The target is the uncharacterized protein aq_1176 from Aquifex aeolicus.

Target sequence: MATKAIPKEQWEKYFDNLSKNLPAVEVQLEVVDKEIGDQVEVEYSPLLGLSYDPKDDVFEIQFRETHDHLIYHPKEIYVEEEDGKITTIEVVDKEGTRYILRIKPAIPLPE

Starting antibody Fv, numbered sequentially along each chain: VH: QITLKESGPTLVKPTQTLTLTCTFSGFSSSGSIKGVSWIRQPPGKALEWLALIDSDDDKYNNPSLKSRLTVTKDTSKNQVVLTMTNMDPVDTATYYCARLGGFRQLAYWGQGTLVTVSS VL: DIQMTQSPSSLSTSVGDRVTITCRASQGVKSLLAWYQQKPGKAPKLLIYEISSRQSGVASRFSGSGSGTDFTFTISSLQPEDVATYFCQQQRTDPPTFGQGTKLEIK

Every structure and effect described here comes from computational prediction, not from measurement.

The first candidate changes VH phenylalanine 103 to serine (CDR-H3), VL glutamate 50 to glutamine (CDR-L2) and VL arginine 92 to valine (CDR-L3). It is a far poorer predicted binder than the starting design, which remains the reference. No reliable complex emerges. Losing the VH Phe103 ring, which lay against target Val31, Glu41, His69 and Tyr99, is a plausible cause, though not an isolated one.

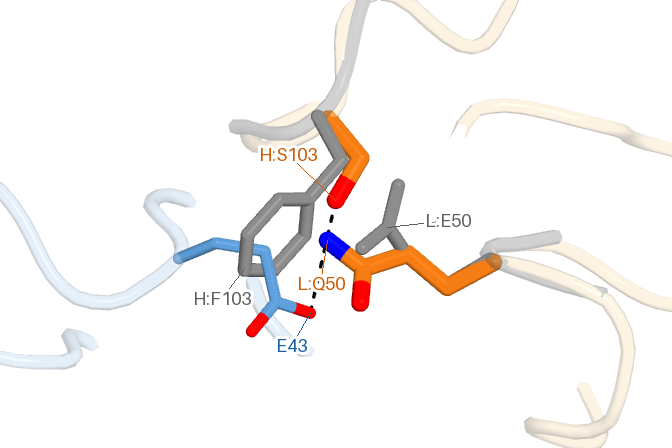
VH Phe103 to serine and VL Glu50 to glutamine near target Glu43, with the old binder overlaid on the new pose (old side chains gray, new orange, target blue). The close-ups each come from a single predicted structure, whose polar contacts are dashed; a bond that most other predictions lack is treated as absent in the text.

Changing VH serine 32 to asparagine in CDR-H1 leaves predicted binding about level. Serine only grazed target Glu35, and asparagine finds no lasting partner. The reference stands.

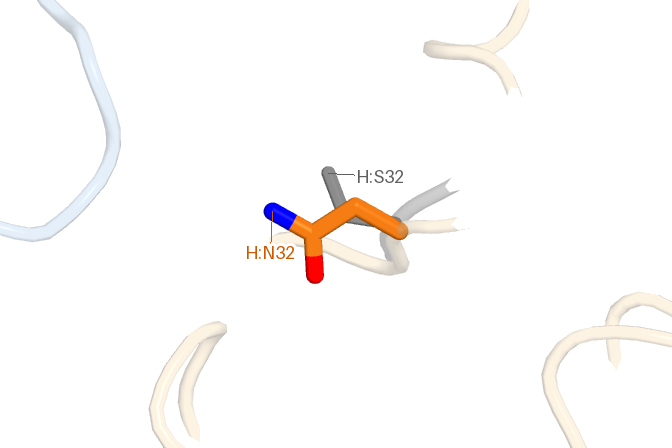
VH Ser32 to asparagine, with no target residue close enough to draw.

Pairing VH glycine 101 to asparagine (CDR-H3) with VL threonine 93 to leucine (CDR-L3) gives a predicted loss. Neither position makes much contact before or after, so the cost may be indirect: VH Arg99 loses its salt bridge to target Asp33.

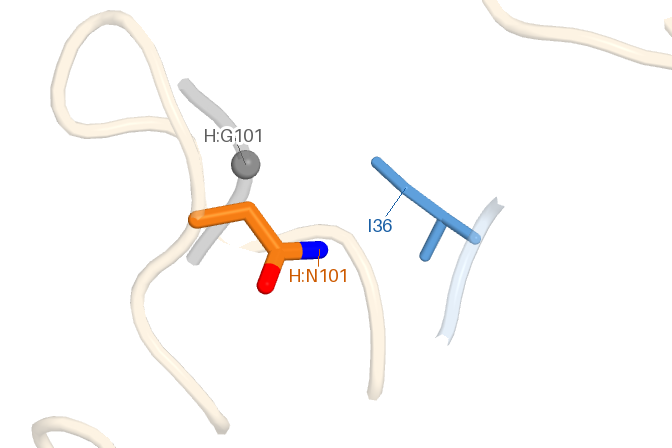
VH Gly101 to asparagine beside target Ile36.

VH lysine 34 to arginine, in CDR-H1, is predicted to be neutral. Arginine preserves the salt bridge to target Asp33 and adds hydrogen bonds to target Thr97 and the Glu95 backbone. These bring no evident benefit, and lysine stays.

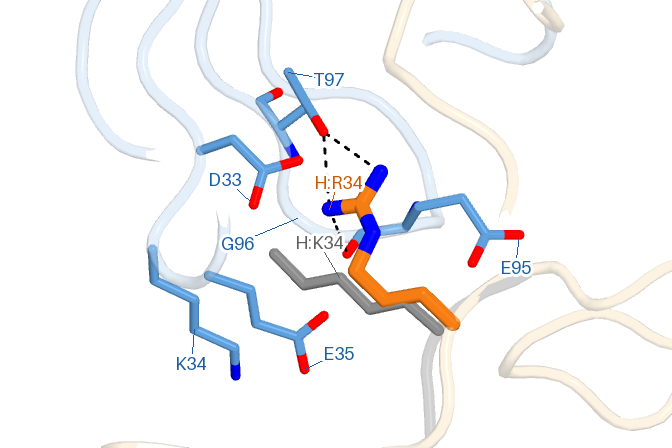
VH Lys34 to arginine near target Asp33, Glu95 and Thr97.

The next candidate combines VH lysine 34 to tyrosine with two CDR-H3 substitutions, VH arginine 99 to tyrosine and tyrosine 108 to leucine. The predicted loss is large, and the binding mode becomes uncertain. The original residues supplied salt bridges to target Asp33 and Glu35 and packing against Ile36. Stripping positive charge from beside this acidic patch probably contributes.

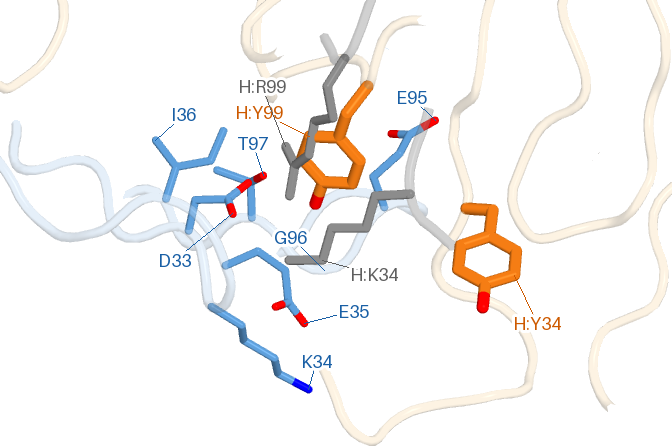
VH Arg99 and Lys34, each changed to tyrosine, near target Asp33, Glu35 and Glu95.

Together, VH aspartate 54 to tyrosine (CDR-H2), VH arginine 104 to lysine (CDR-H3) and VL serine 31 to asparagine (CDR-L1) make little predicted difference. VH Tyr54 gives up a salt bridge to target Lys94 but packs there instead and removes a repulsion with target Glu95, effects that may cancel. VH Lys104 still meets target Tyr72, and VL Asn31 still bonds to the target Asp68 backbone. None is kept.

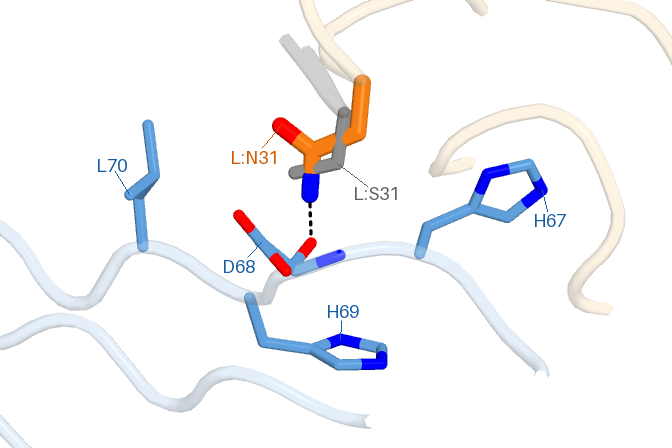
VL Ser31 to asparagine beside target His67 through Leu70.

With VH arginine 99 to tyrosine, VH phenylalanine 103 to isoleucine and VL leucine 32 to arginine (CDR-L1), the Fv is a much poorer predicted binder. It cannot be placed reliably. The substitutions remove salt bridges and an aromatic ring, and put a charge where leucine lay against target Leu70 and Tyr72. Any of these could be responsible.

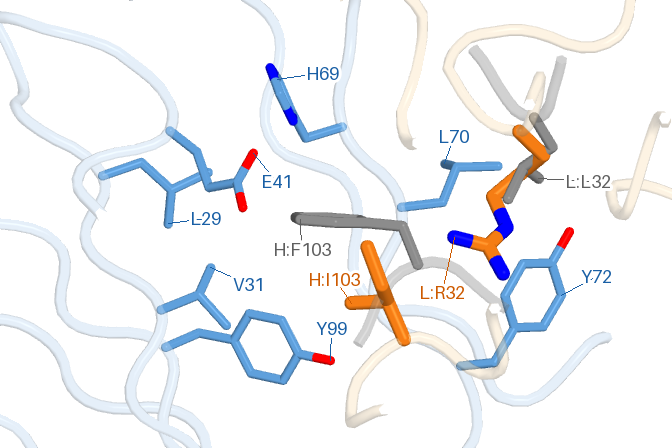
VH Phe103 to isoleucine and VL Leu32 to arginine near target Val31, Leu70, Tyr72 and Tyr99.

Changing VH leucine 100 to phenylalanine (CDR-H3) and VL serine 31 to asparagine produces a predicted loss. The ring reaches target Glu95, and asparagine engages target His69 and Leu70 instead of His67 and Asp68. However, the Fv shifts, and VH contacts with target Glu35 and the Lys94 backbone are lost, perhaps outweighing the new ones.

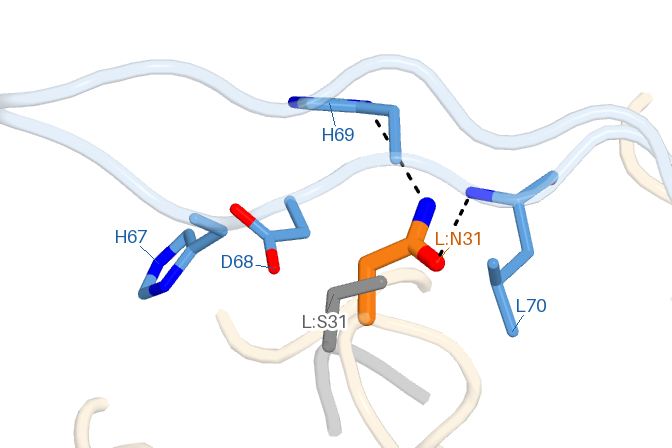
VL Ser31 to asparagine with target His67, Asp68, His69 and Leu70.

Two CDR-H1 substitutions, VH phenylalanine 27 to valine and lysine 34 to serine, produce a predicted gain. Valine rests against target Glu35 as phenylalanine did, while serine forfeits the salt bridge to target Asp33. VH Arg99 adds packing against target Glu35, but the contacts offer no clear explanation. This candidate becomes the reference.

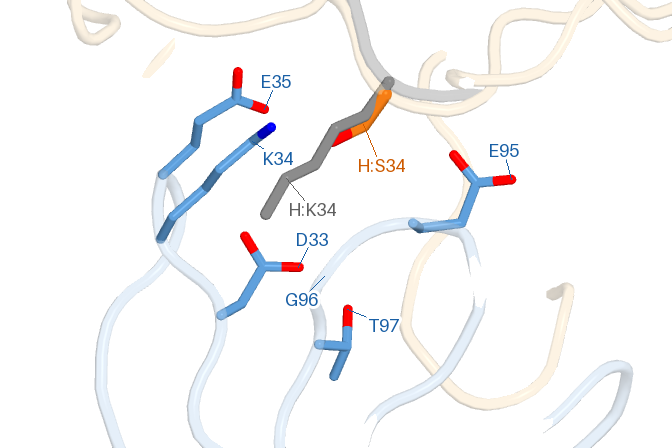
VH Lys34 to serine near target Asp33, Glu35 and Glu95.

Combining VH valine 27 to phenylalanine, aspartate 56 to tryptophan (CDR-H2) and phenylalanine 103 to tryptophan brings a large predicted loss. There is no dependable structure to inspect. Tryptophan may be too bulky for the site around target Val31 and Tyr99, or for the place aspartate held beside target Lys94.

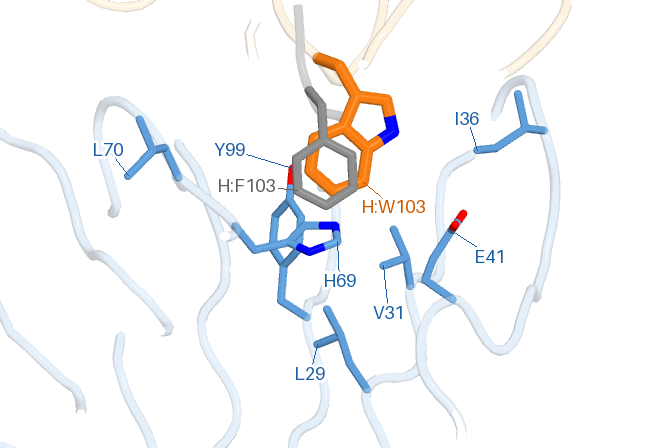
VH Phe103 to tryptophan among target Val31, His69, Leu70 and Tyr99.

Reverting VH serine 34 to lysine yields a slightly better predicted binder and a new reference. The salt bridge to target Asp33 and packing against Glu95 return, which probably helps. Only VH Val27 now differs from the start, so the earlier gain traces to valine rather than serine.

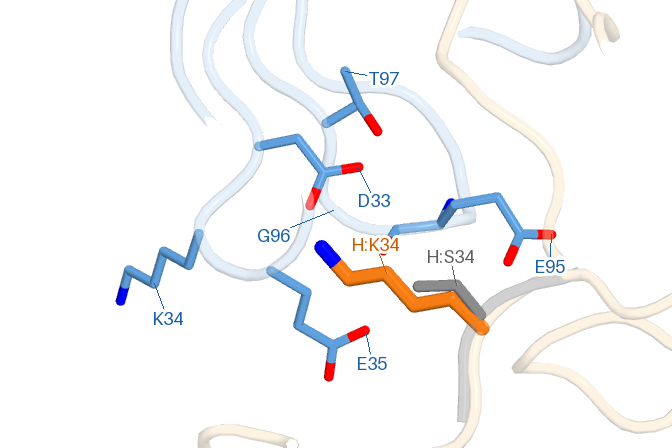
VH Ser34 to lysine near target Asp33 and Glu95.

On its own, VH arginine 99 to alanine causes a large predicted loss. Alanine cannot pair with target Asp33 and Glu35 or reach Ile36, and VH Lys34 loses its salt bridge too. Arginine thus appears to anchor this acidic patch, consistent with the earlier candidates that replaced it.

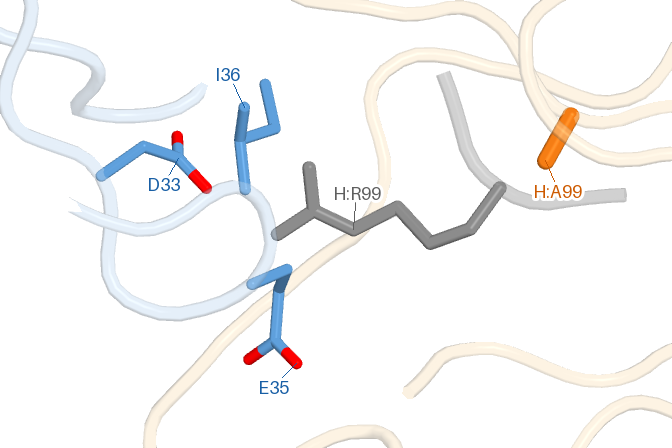
VH Arg99 to alanine facing target Asp33, Glu35 and Ile36.

Changing VH lysine 34 to histidine leaves the prediction essentially unchanged. Histidine stays against target Glu95 and trades the Asp33 salt bridge for a hydrogen bond to target Thr97. Lysine is retained, though its charge seems dispensable.

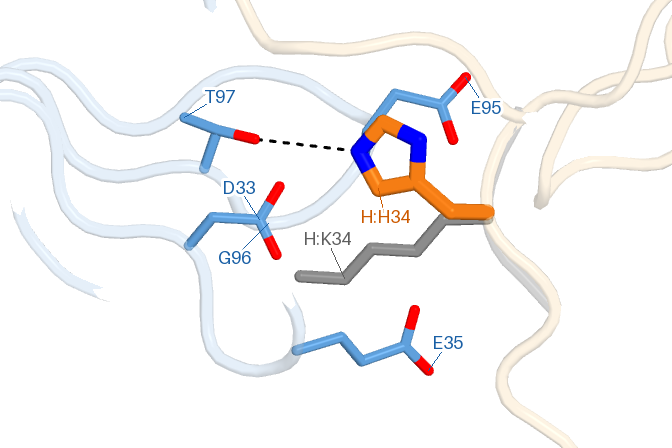
VH Lys34 to histidine near target Asp33, Glu95 and Thr97.

VH valine 27 to tyrosine gives neither a predicted gain nor a loss. Tyrosine only brushes target Glu35, and valine stays. Since this ring is tolerated, small size alone cannot explain valine's advantage over phenylalanine.

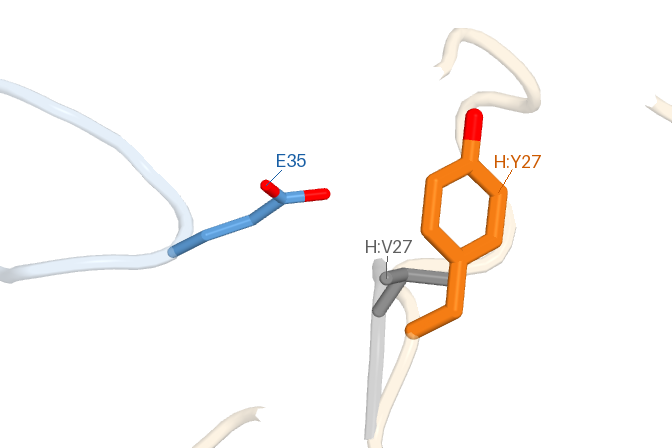
VH Val27 to tyrosine beside target Glu35.

A candidate carrying VH serine 28 to aspartate (CDR-H1) and arginine 99 to leucine is a far poorer predicted binder. Its placement is unresolved. Leucine cannot replace arginine's salt bridges, which is probably explanation enough, although aspartate may also repel nearby target Glu35.

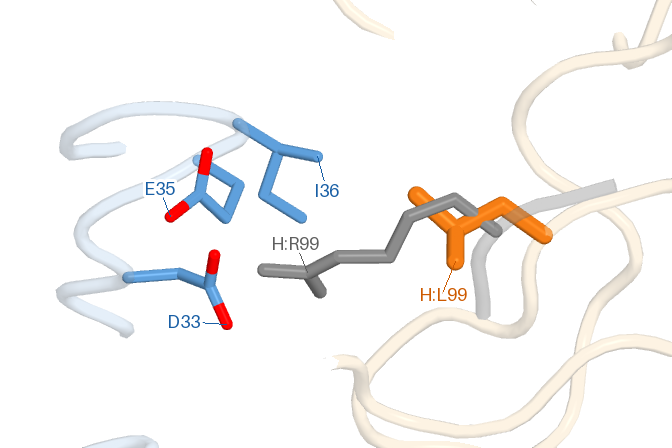
VH Arg99 to leucine facing target Asp33, Glu35 and Ile36.

A candidate carrying VL leucine 32 to serine, tyrosine 49 to serine (framework) and glutamate 50 to glutamine is a better predicted binder and becomes the reference. VL Ser32 hydrogen bonds to target Tyr72 where leucine packed, while VL Ser49 gives up tyrosine's bonds to target Gln39 and Glu41. VL Gln50 loses a backbone bond to target His67 but removes a negative charge near target Glu41 and Asp68. Elsewhere, VH Phe103 reaches target Ile71 and VH Asp56 pairs with target Lys75. Less repulsion and less bulk may let the Fv settle better, but no single substitution can be credited.

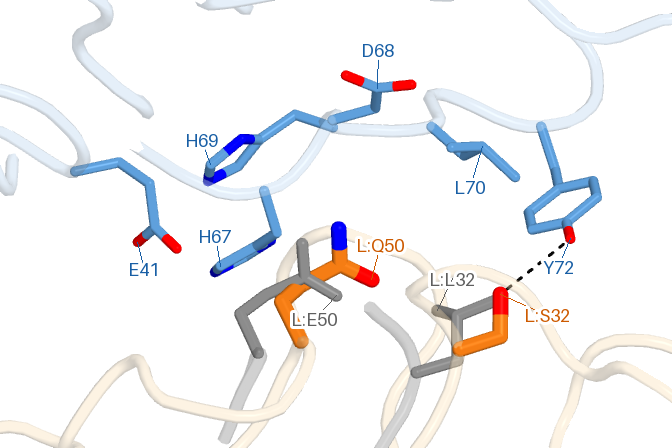
VL Glu50 to glutamine and Leu32 to serine near target Glu41, His67, Asp68 and Tyr72.

VH arginine 104 to histidine is probably a predicted loss. In the reference, arginine lies along target Tyr72 and His73 and forms a salt bridge with Glu95. The shorter, largely neutral histidine only skims the rings and lacks that bridge, which may account for the difference.

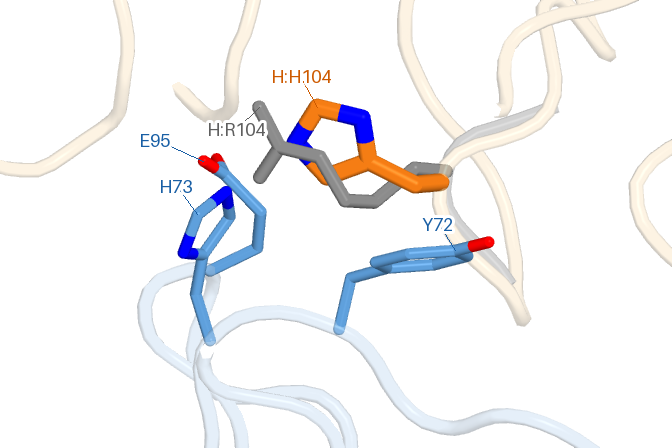
VH Arg104 to histidine near target Tyr72, His73 and Glu95.

Pairing VH lysine 34 to histidine with VL arginine 92 to tyrosine gives a comparable predicted binder. Their respective salt bridges to target Asp33 and Asp56 disappear, while histidine bonds to the target Glu95 backbone. Neither bridge appears essential, and the reference is unchanged.

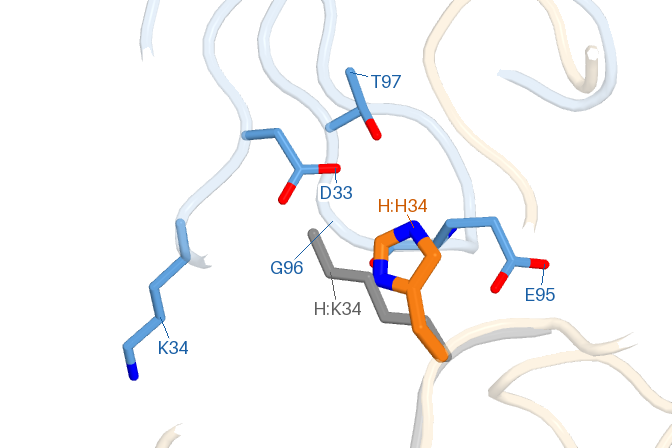
VH Lys34 to histidine near target Asp33, Glu95 and Thr97.

The best design carries VH Val27 with VL Ser32, Ser49 and Gln50, and is a far better predicted binder than the start.

Final sequence: VH: QITLKESGPTLVKPTQTLTLTCTFSGVSSSGSIKGVSWIRQPPGKALEWLALIDSDDDKYNNPSLKSRLTVTKDTSKNQVVLTMTNMDPVDTATYYCARLGGFRQLAYWGQGTLVTVSS VL: DIQMTQSPSSLSTSVGDRVTITCRASQGVKSSLAWYQQKPGKAPKLLISQISSRQSGVASRFSGSGSGTDFTFTISSLQPEDVATYFCQQQRTDPPTFGQGTKLEIK

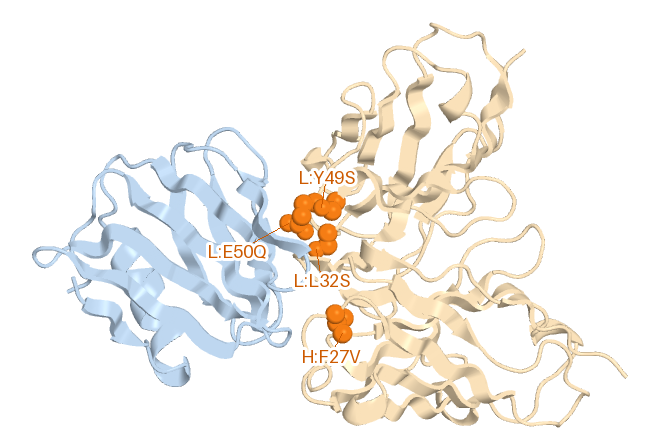
The final complex, with the target pale blue, the binder pale orange and side chains that differ from the start as orange spheres.

Against this target, the predictions most clearly favor arginine at VH 99, where a long, positive side chain pairs with target Asp33 and Glu35. They also favor phenylalanine at VH 103, against the strands bearing target Val31, His69 and Tyr99, although its replacements were only tested alongside other substitutions. Arginine is probably preferable at VH 104, and the CDR-H2 aspartates complement target Lys75 and Lys94 in the model.

Around these positions there is more freedom. VH 27 does well with valine or tyrosine, and VH 34 accepts lysine, arginine or histidine. In VL, the neutral polar set of Ser32, Ser49 and Gln50 is favored as a group. The predictions argue against removing the charge at VH 99, resizing the side chain at VH 103, and adding contacts at the expense of the existing fit.